Interviewer: How does a nanobody grip a surface where acidic side chains and exposed backbone lie beside greasy patches? That is the problem posed by this site on glutamine cyclotransferase from Mucilaginibacter.

The target sequence, possibly a single domain, is: MSQMSYKVMMGNGTEQMIRFDPAEFKNLKVWNVSFDNGQKAMLYKLGNEWMQHNESELDSNSLLTIGKQIDHSLTEG

The starting nanobody is: QVQLVESGGGLVQAEGSLRLSCLVSGDSFSFAILGWYRQAPGKQREFVARIVDGYGPRYADSVRGRFTISKDNSKKTLYLQMGSLQPEDTAVYYCRLRFSGDYWGQGTQVTVSS

Designer: It has to cover the nonpolar atoms while finding partners for the polar ones it buries. All structures and binding outcomes here are predictions from modelled complexes, not measurements. Numbering runs sequentially along each chain. Replacements are always in the binder, and each variant is compared with the parent sequence, the best design so far.

Interviewer: What does R58K do in CDR2?

Designer: It is predicted to be neutral, so the parent stays. Arginine only grazes target S73, E76 and G77. Lysine lies against the last two and hydrogen-bonds to the E76 backbone, with no evident payoff.

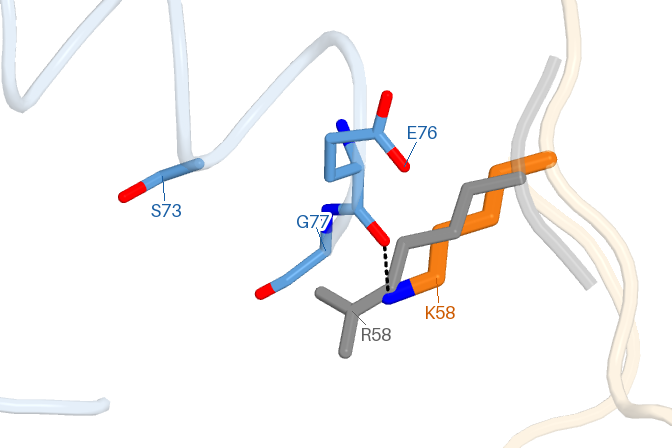
R58K near target S73, E76 and G77, with the old side chain gray, the new one orange and target residues blue. Only one of the repeated predictions is pictured each time, with dashes for its possible hydrogen bonds; the discussion ignores those that don't recur across predictions.

Interviewer: And I33A, Y55T, F99V and S100R together?

Designer: The variant ranks far worse and is dropped. In the parent, I33 in CDR1 rests on target P22, W31 and L74, Y55 in CDR2 on D71 and L74, and F99 in CDR3 on P22 through E24, while S100 bonds to the P22 backbone. Shrinking three of these plausibly strips away packing, but the variant has no reliable pose to inspect.

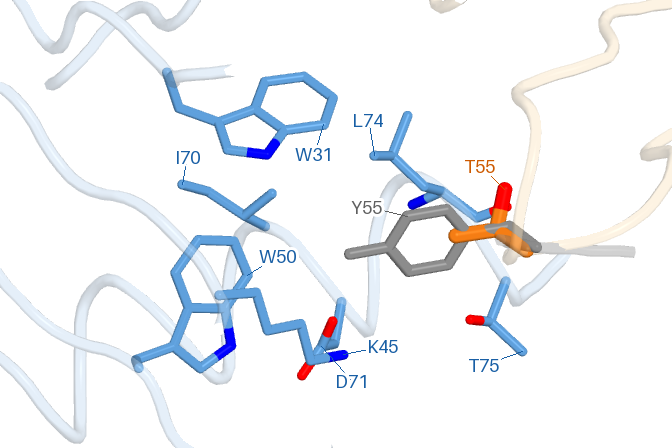
Y55T overlaid on the parent pose, near target W31, D71 and L74.

Interviewer: What about R50S with R98Q?

Designer: Predicted affinity hardly moves, and the parent stands. Position 50 in CDR2 gives up packing and a hydrogen bond with target L74. Position 98 in CDR3 loses its salt bridge to D21 and its bond to the F20 backbone. Binder Y59 gains a backbone bond to E76, which may compensate.

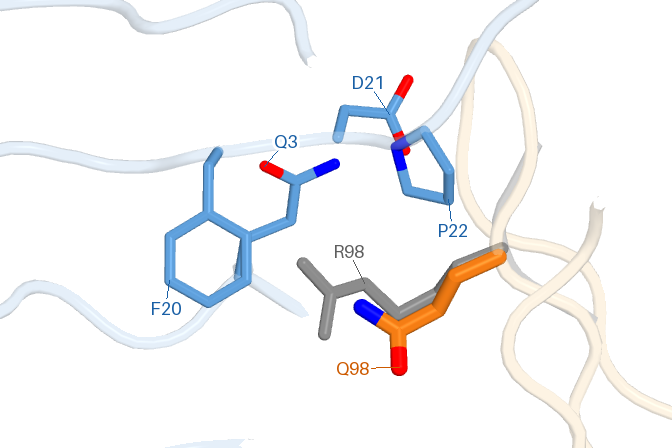
R98Q beside target F20, D21 and P22.

Interviewer: Suppose R50S, R58K and R98Q are combined with R96H.

Designer: The modelled interaction gets stronger, and this becomes the parent. Q98 bonds to the target's F20 backbone and leans on P22, K58 bonds to the S73 backbone, and S50 has no stable contact. In CDR3, R96 brushed target M1 through Q3, whereas histidine brushes only S2. R96H is the new ingredient, though the four may work jointly.

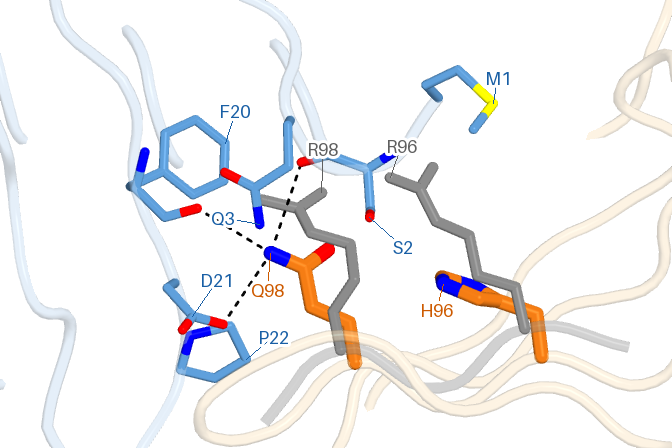
R98Q and R96H with target M1 to Q3 and F20 to P22.

Interviewer: How do F31S, Y55L and S100T fare?

Designer: They are predicted to be strongly deleterious and are not kept. Two aromatic rings go: F31 in CDR1, which covers target E24 and K29, and Y55, whose hydrogen bond to D71 leucine cannot reproduce. Threonine also adds a branch beside target P22. With no dependable pose, the blame cannot be divided.

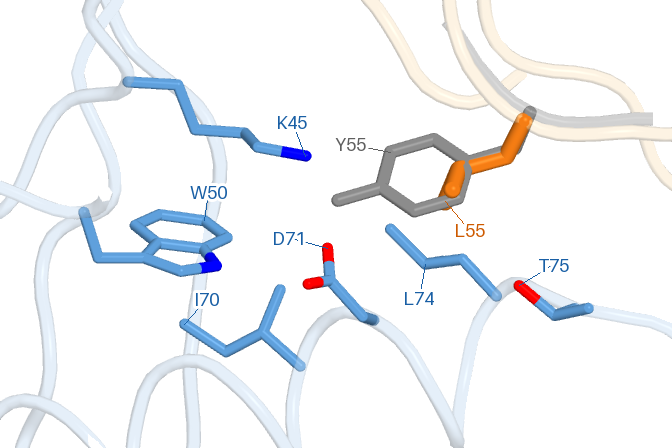
Y55L superimposed on the parent pose, near target I70, D71 and L74.

Interviewer: And S100Y alone?

Designer: Predicted affinity increases, so it is carried forward. The backbone-to-backbone bond with target P22 survives, and a backbone bond to D21 appears. Tyrosine also packs against A23 and bonds to the E24 backbone, so its longer reach probably helps.

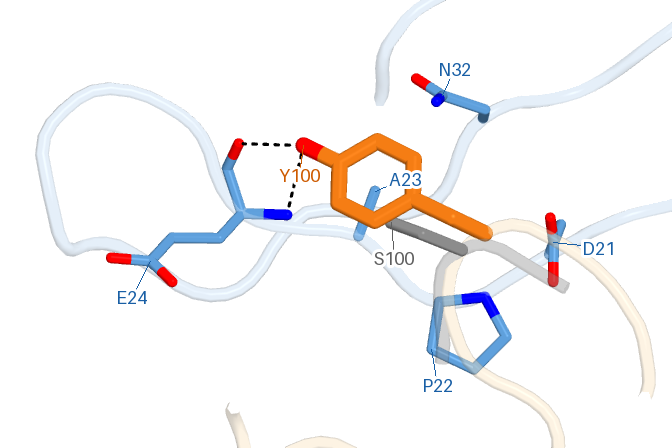
S100Y alongside target D21, P22, A23 and E24.

Interviewer: What happens with I33P, Y55F and D102N?

Designer: The modelled interaction gets much weaker, leaving the parent in place. No trustworthy pose emerges. Proline could distort the backbone where I33 meets the target's nonpolar patch, phenylalanine lacks the hydroxyl for target D71, and asparagine removes the charge from a CDR3 residue bonded to target S2.

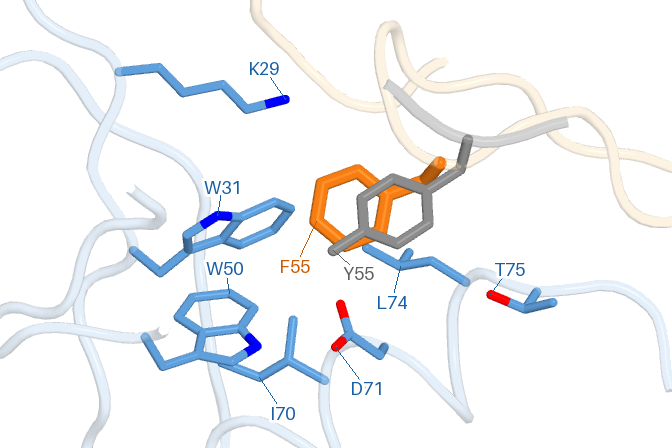
Y55F placed on the parent pose, near target W31, D71 and L74.

Interviewer: Take F31Y, V52Y and Q98R.

Designer: That variant ranks about level and is not adopted. Y31 adds target N27 to its contacts but loses a backbone bond to K29. In CDR2, Y52 reaches W31 as well as the L74 that valine touched, and R98 restores the D21 salt bridge. Further bonds form to target K29 and K45, yet the richer interface brings no predicted gain.

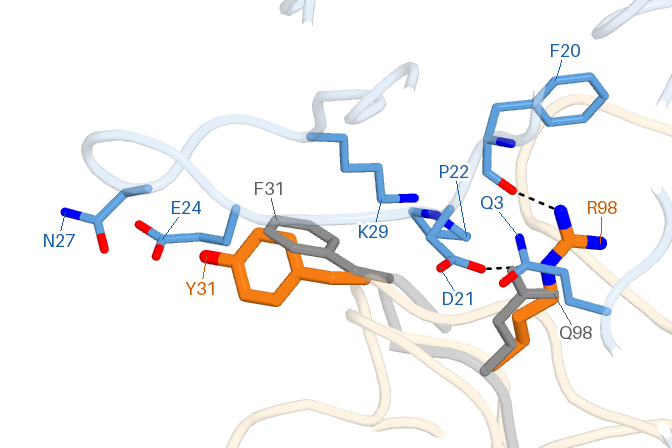
F31Y and Q98R with target F20, D21, E24, N27 and K29.

Interviewer: What of S28F and Y59N?

Designer: The pair is predicted to be beneficial and joins the parent sequence. In CDR1, position 28 trades a hydrogen bond to target E24 for packing against it. In CDR2, N59 keeps the backbone bond to target E76 and adds another, as suits an amide facing an acid. Either could account for the gain.

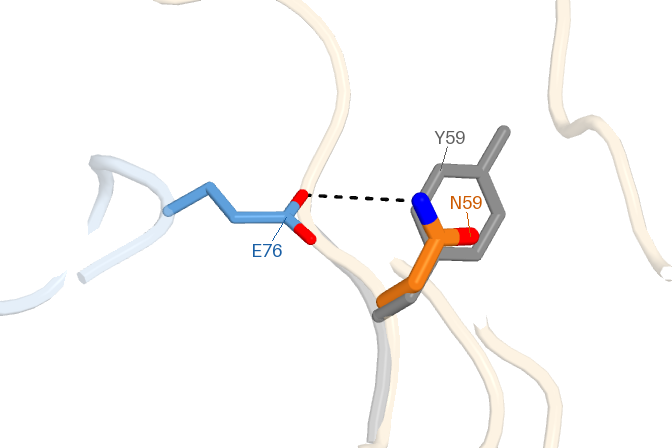
Y59N next to target E76.

Interviewer: What if Y100S restores the serine?

Designer: It ranks worse, so tyrosine stays. Serine keeps the backbone bonds to target D21 and P22 but loses the contacts with A23 and E24. Binder F28 and F31 also shed packing, suggesting that tyrosine helps seat CDR1 in this parent.

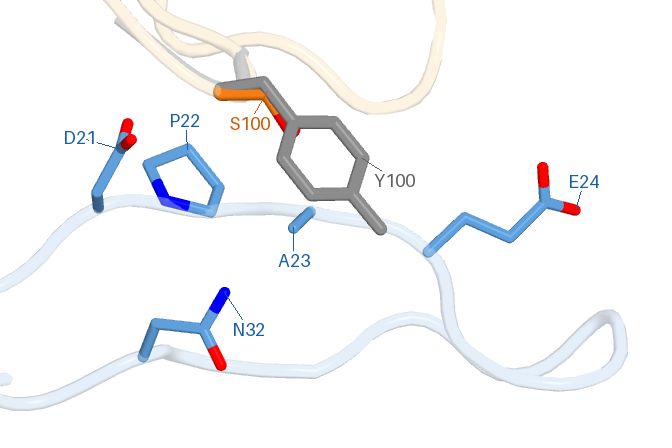
Y100S beside target D21 through E24.

Interviewer: Consider F31H, K58N, N59K and D102L.

Designer: Predicted affinity decreases sharply, and the variant is set aside without a credible pose. Histidine is more polar than the ring spanning target E24 and N27 through K29. The other replacements alter residues bonded to target S73, E76 and S2, so several losses may add up.

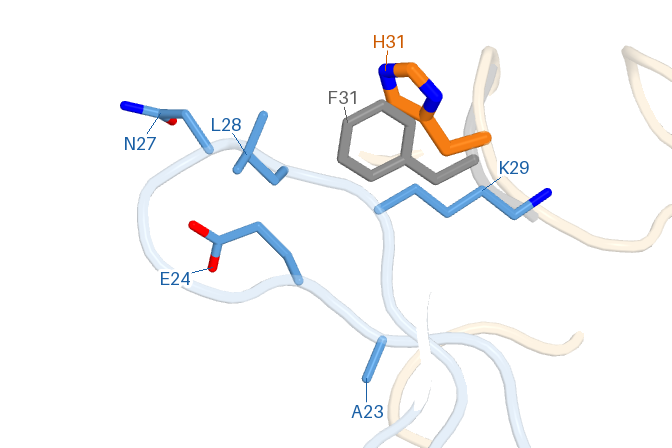
F31H overlaid on the parent pose, near target E24, N27, L28 and K29.

Interviewer: And H96R by itself?

Designer: It ranks far worse, so histidine is retained. H96 has no persistent target contact, and arginine merely skims target M1 through Q3, which explains little. Binder F28 and F31 lose packing, however, so the long, charged side chain may disturb how the loops sit.

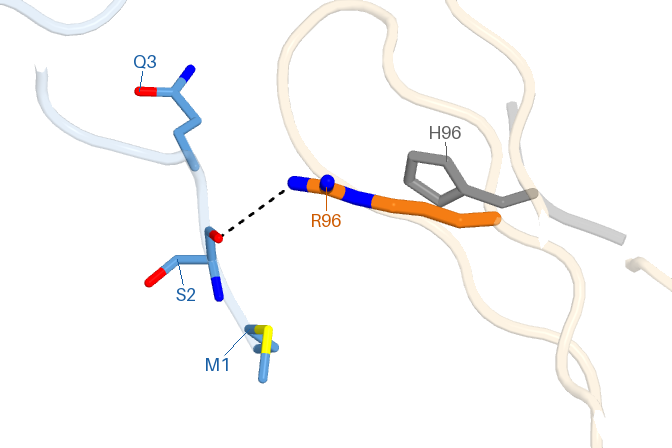
H96R near target M1, S2 and Q3.

Interviewer: What does D102I do alone?

Designer: The modelled interaction gets much weaker, and the parent is unchanged. Aspartate's hydrogen bond to target S2 gives way to isoleucine packing on Q3, while binder F31 slips off target L28. That seems a poor exchange with these neighbours.

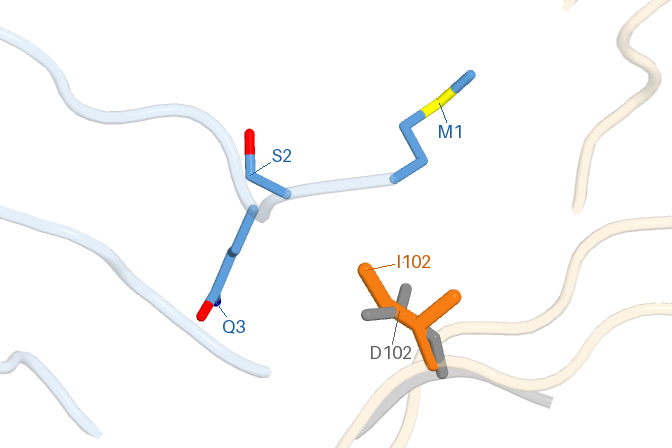
D102I near target M1, S2 and Q3.

Interviewer: How about Y55D, G56S, F99N and D102L?

Designer: The set is predicted to be highly deleterious and is discarded. Its pose is uncertain, but aspartate at 55 would face target D71, like charge against like. Serine replaces a glycine close to target L74, asparagine puts polarity against P22 and A23, and leucine cannot keep the side-chain bond to S2.

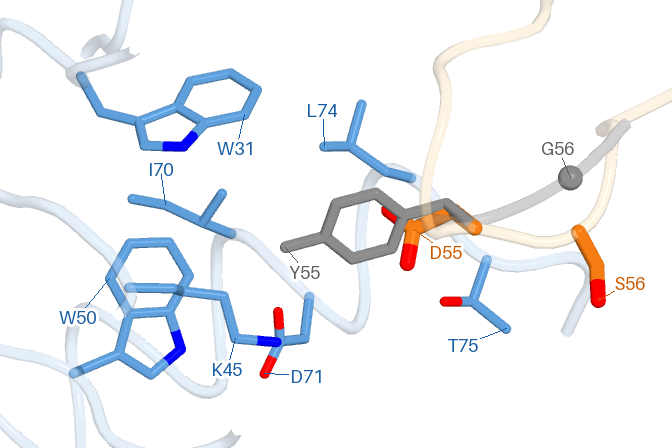
Y55D and G56S laid onto the parent pose, near target D71, L74 and T75.

Interviewer: And F99L with Y100S and D102I?

Designer: Predicted affinity increases, making this the new parent. Leucine keeps target P22 and A23 covered but releases E24. S100 retains the backbone bonds, I102 meets target Q3, and binder F28 extends onto N27. Y100S and D102I each hurt alone, so context matters. Perhaps the smaller leucine lets CDR3 settle differently, but F99L is never tested alone.

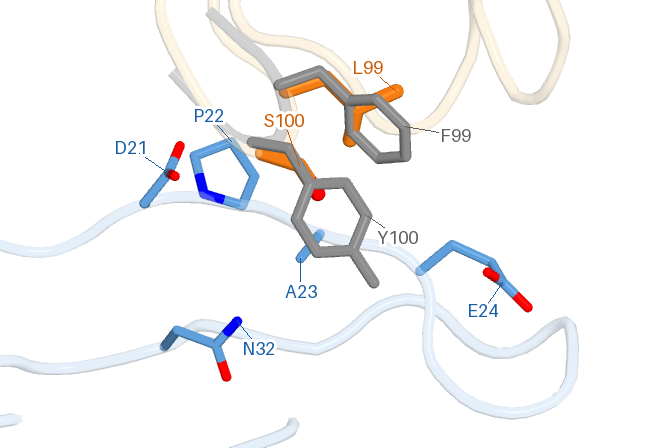
Y100S and F99L against target D21, P22, A23 and E24.

Interviewer: What about F28L, V52P, Y55F and G101H?

Designer: The variant ranks far worse, with no convincing pose, and the parent holds. Leucine removes the ring on target E24 and N27, proline constrains the backbone beside L74, and phenylalanine forfeits the D71 bond. Histidine may crowd the spot where G101's backbone bonds to target D21.

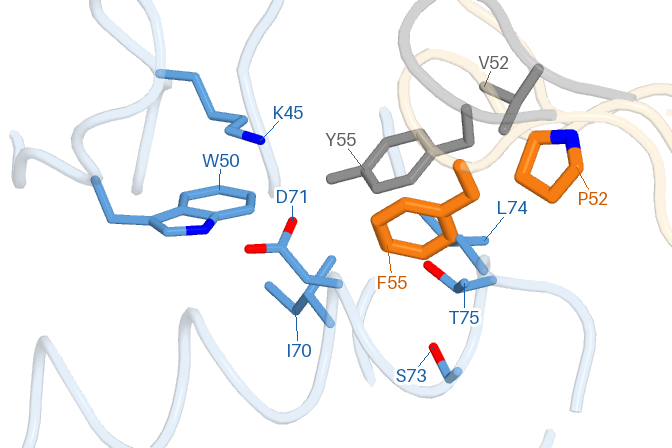
Y55F and V52P superimposed on the parent pose, near target D71, S73 and L74.

Interviewer: Which design comes out on top?

Designer: The one carrying S28F, R50S, R58K, Y59N, R96H, R98Q, F99L and D102I. It ranks far better than the start, with a confidently predicted interface.

Its sequence is: QVQLVESGGGLVQAEGSLRLSCLVSGDFFSFAILGWYRQAPGKQREFVASIVDGYGPKNADSVRGRFTISKDNSKKTLYLQMGSLQPEDTAVYYCHLQLSGIYWGQGTQVTVSS

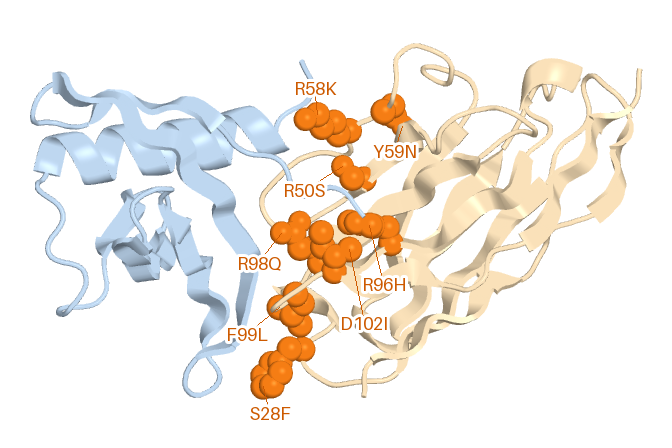
The final complex, with the target pale blue, the binder pale orange and side chains that differ from the start as orange spheres.

Interviewer: So what does this target want from a binder?

Designer: The predictions favor nonpolar binder residues at 33, 52 and 99 over target P22, A23, W31 and L74, and aromatic rings at 28 and 31 along the stretch from E24 to K29. Polar partners complete the interface: Y55 for target D71, K58 for the S73 backbone, N59 and framework R64 for E76, and Q98 with the backbone of 100 and 101 for F20 through P22.

They argue against arginine at 96 and against replacing Y55, although that tyrosine only ever changes alongside other residues. Positions 99, 100 and 102 are best chosen together: the models prefer tyrosine at 100 and aspartate at 102 beside F99, yet rank leucine, serine and isoleucine higher as a set.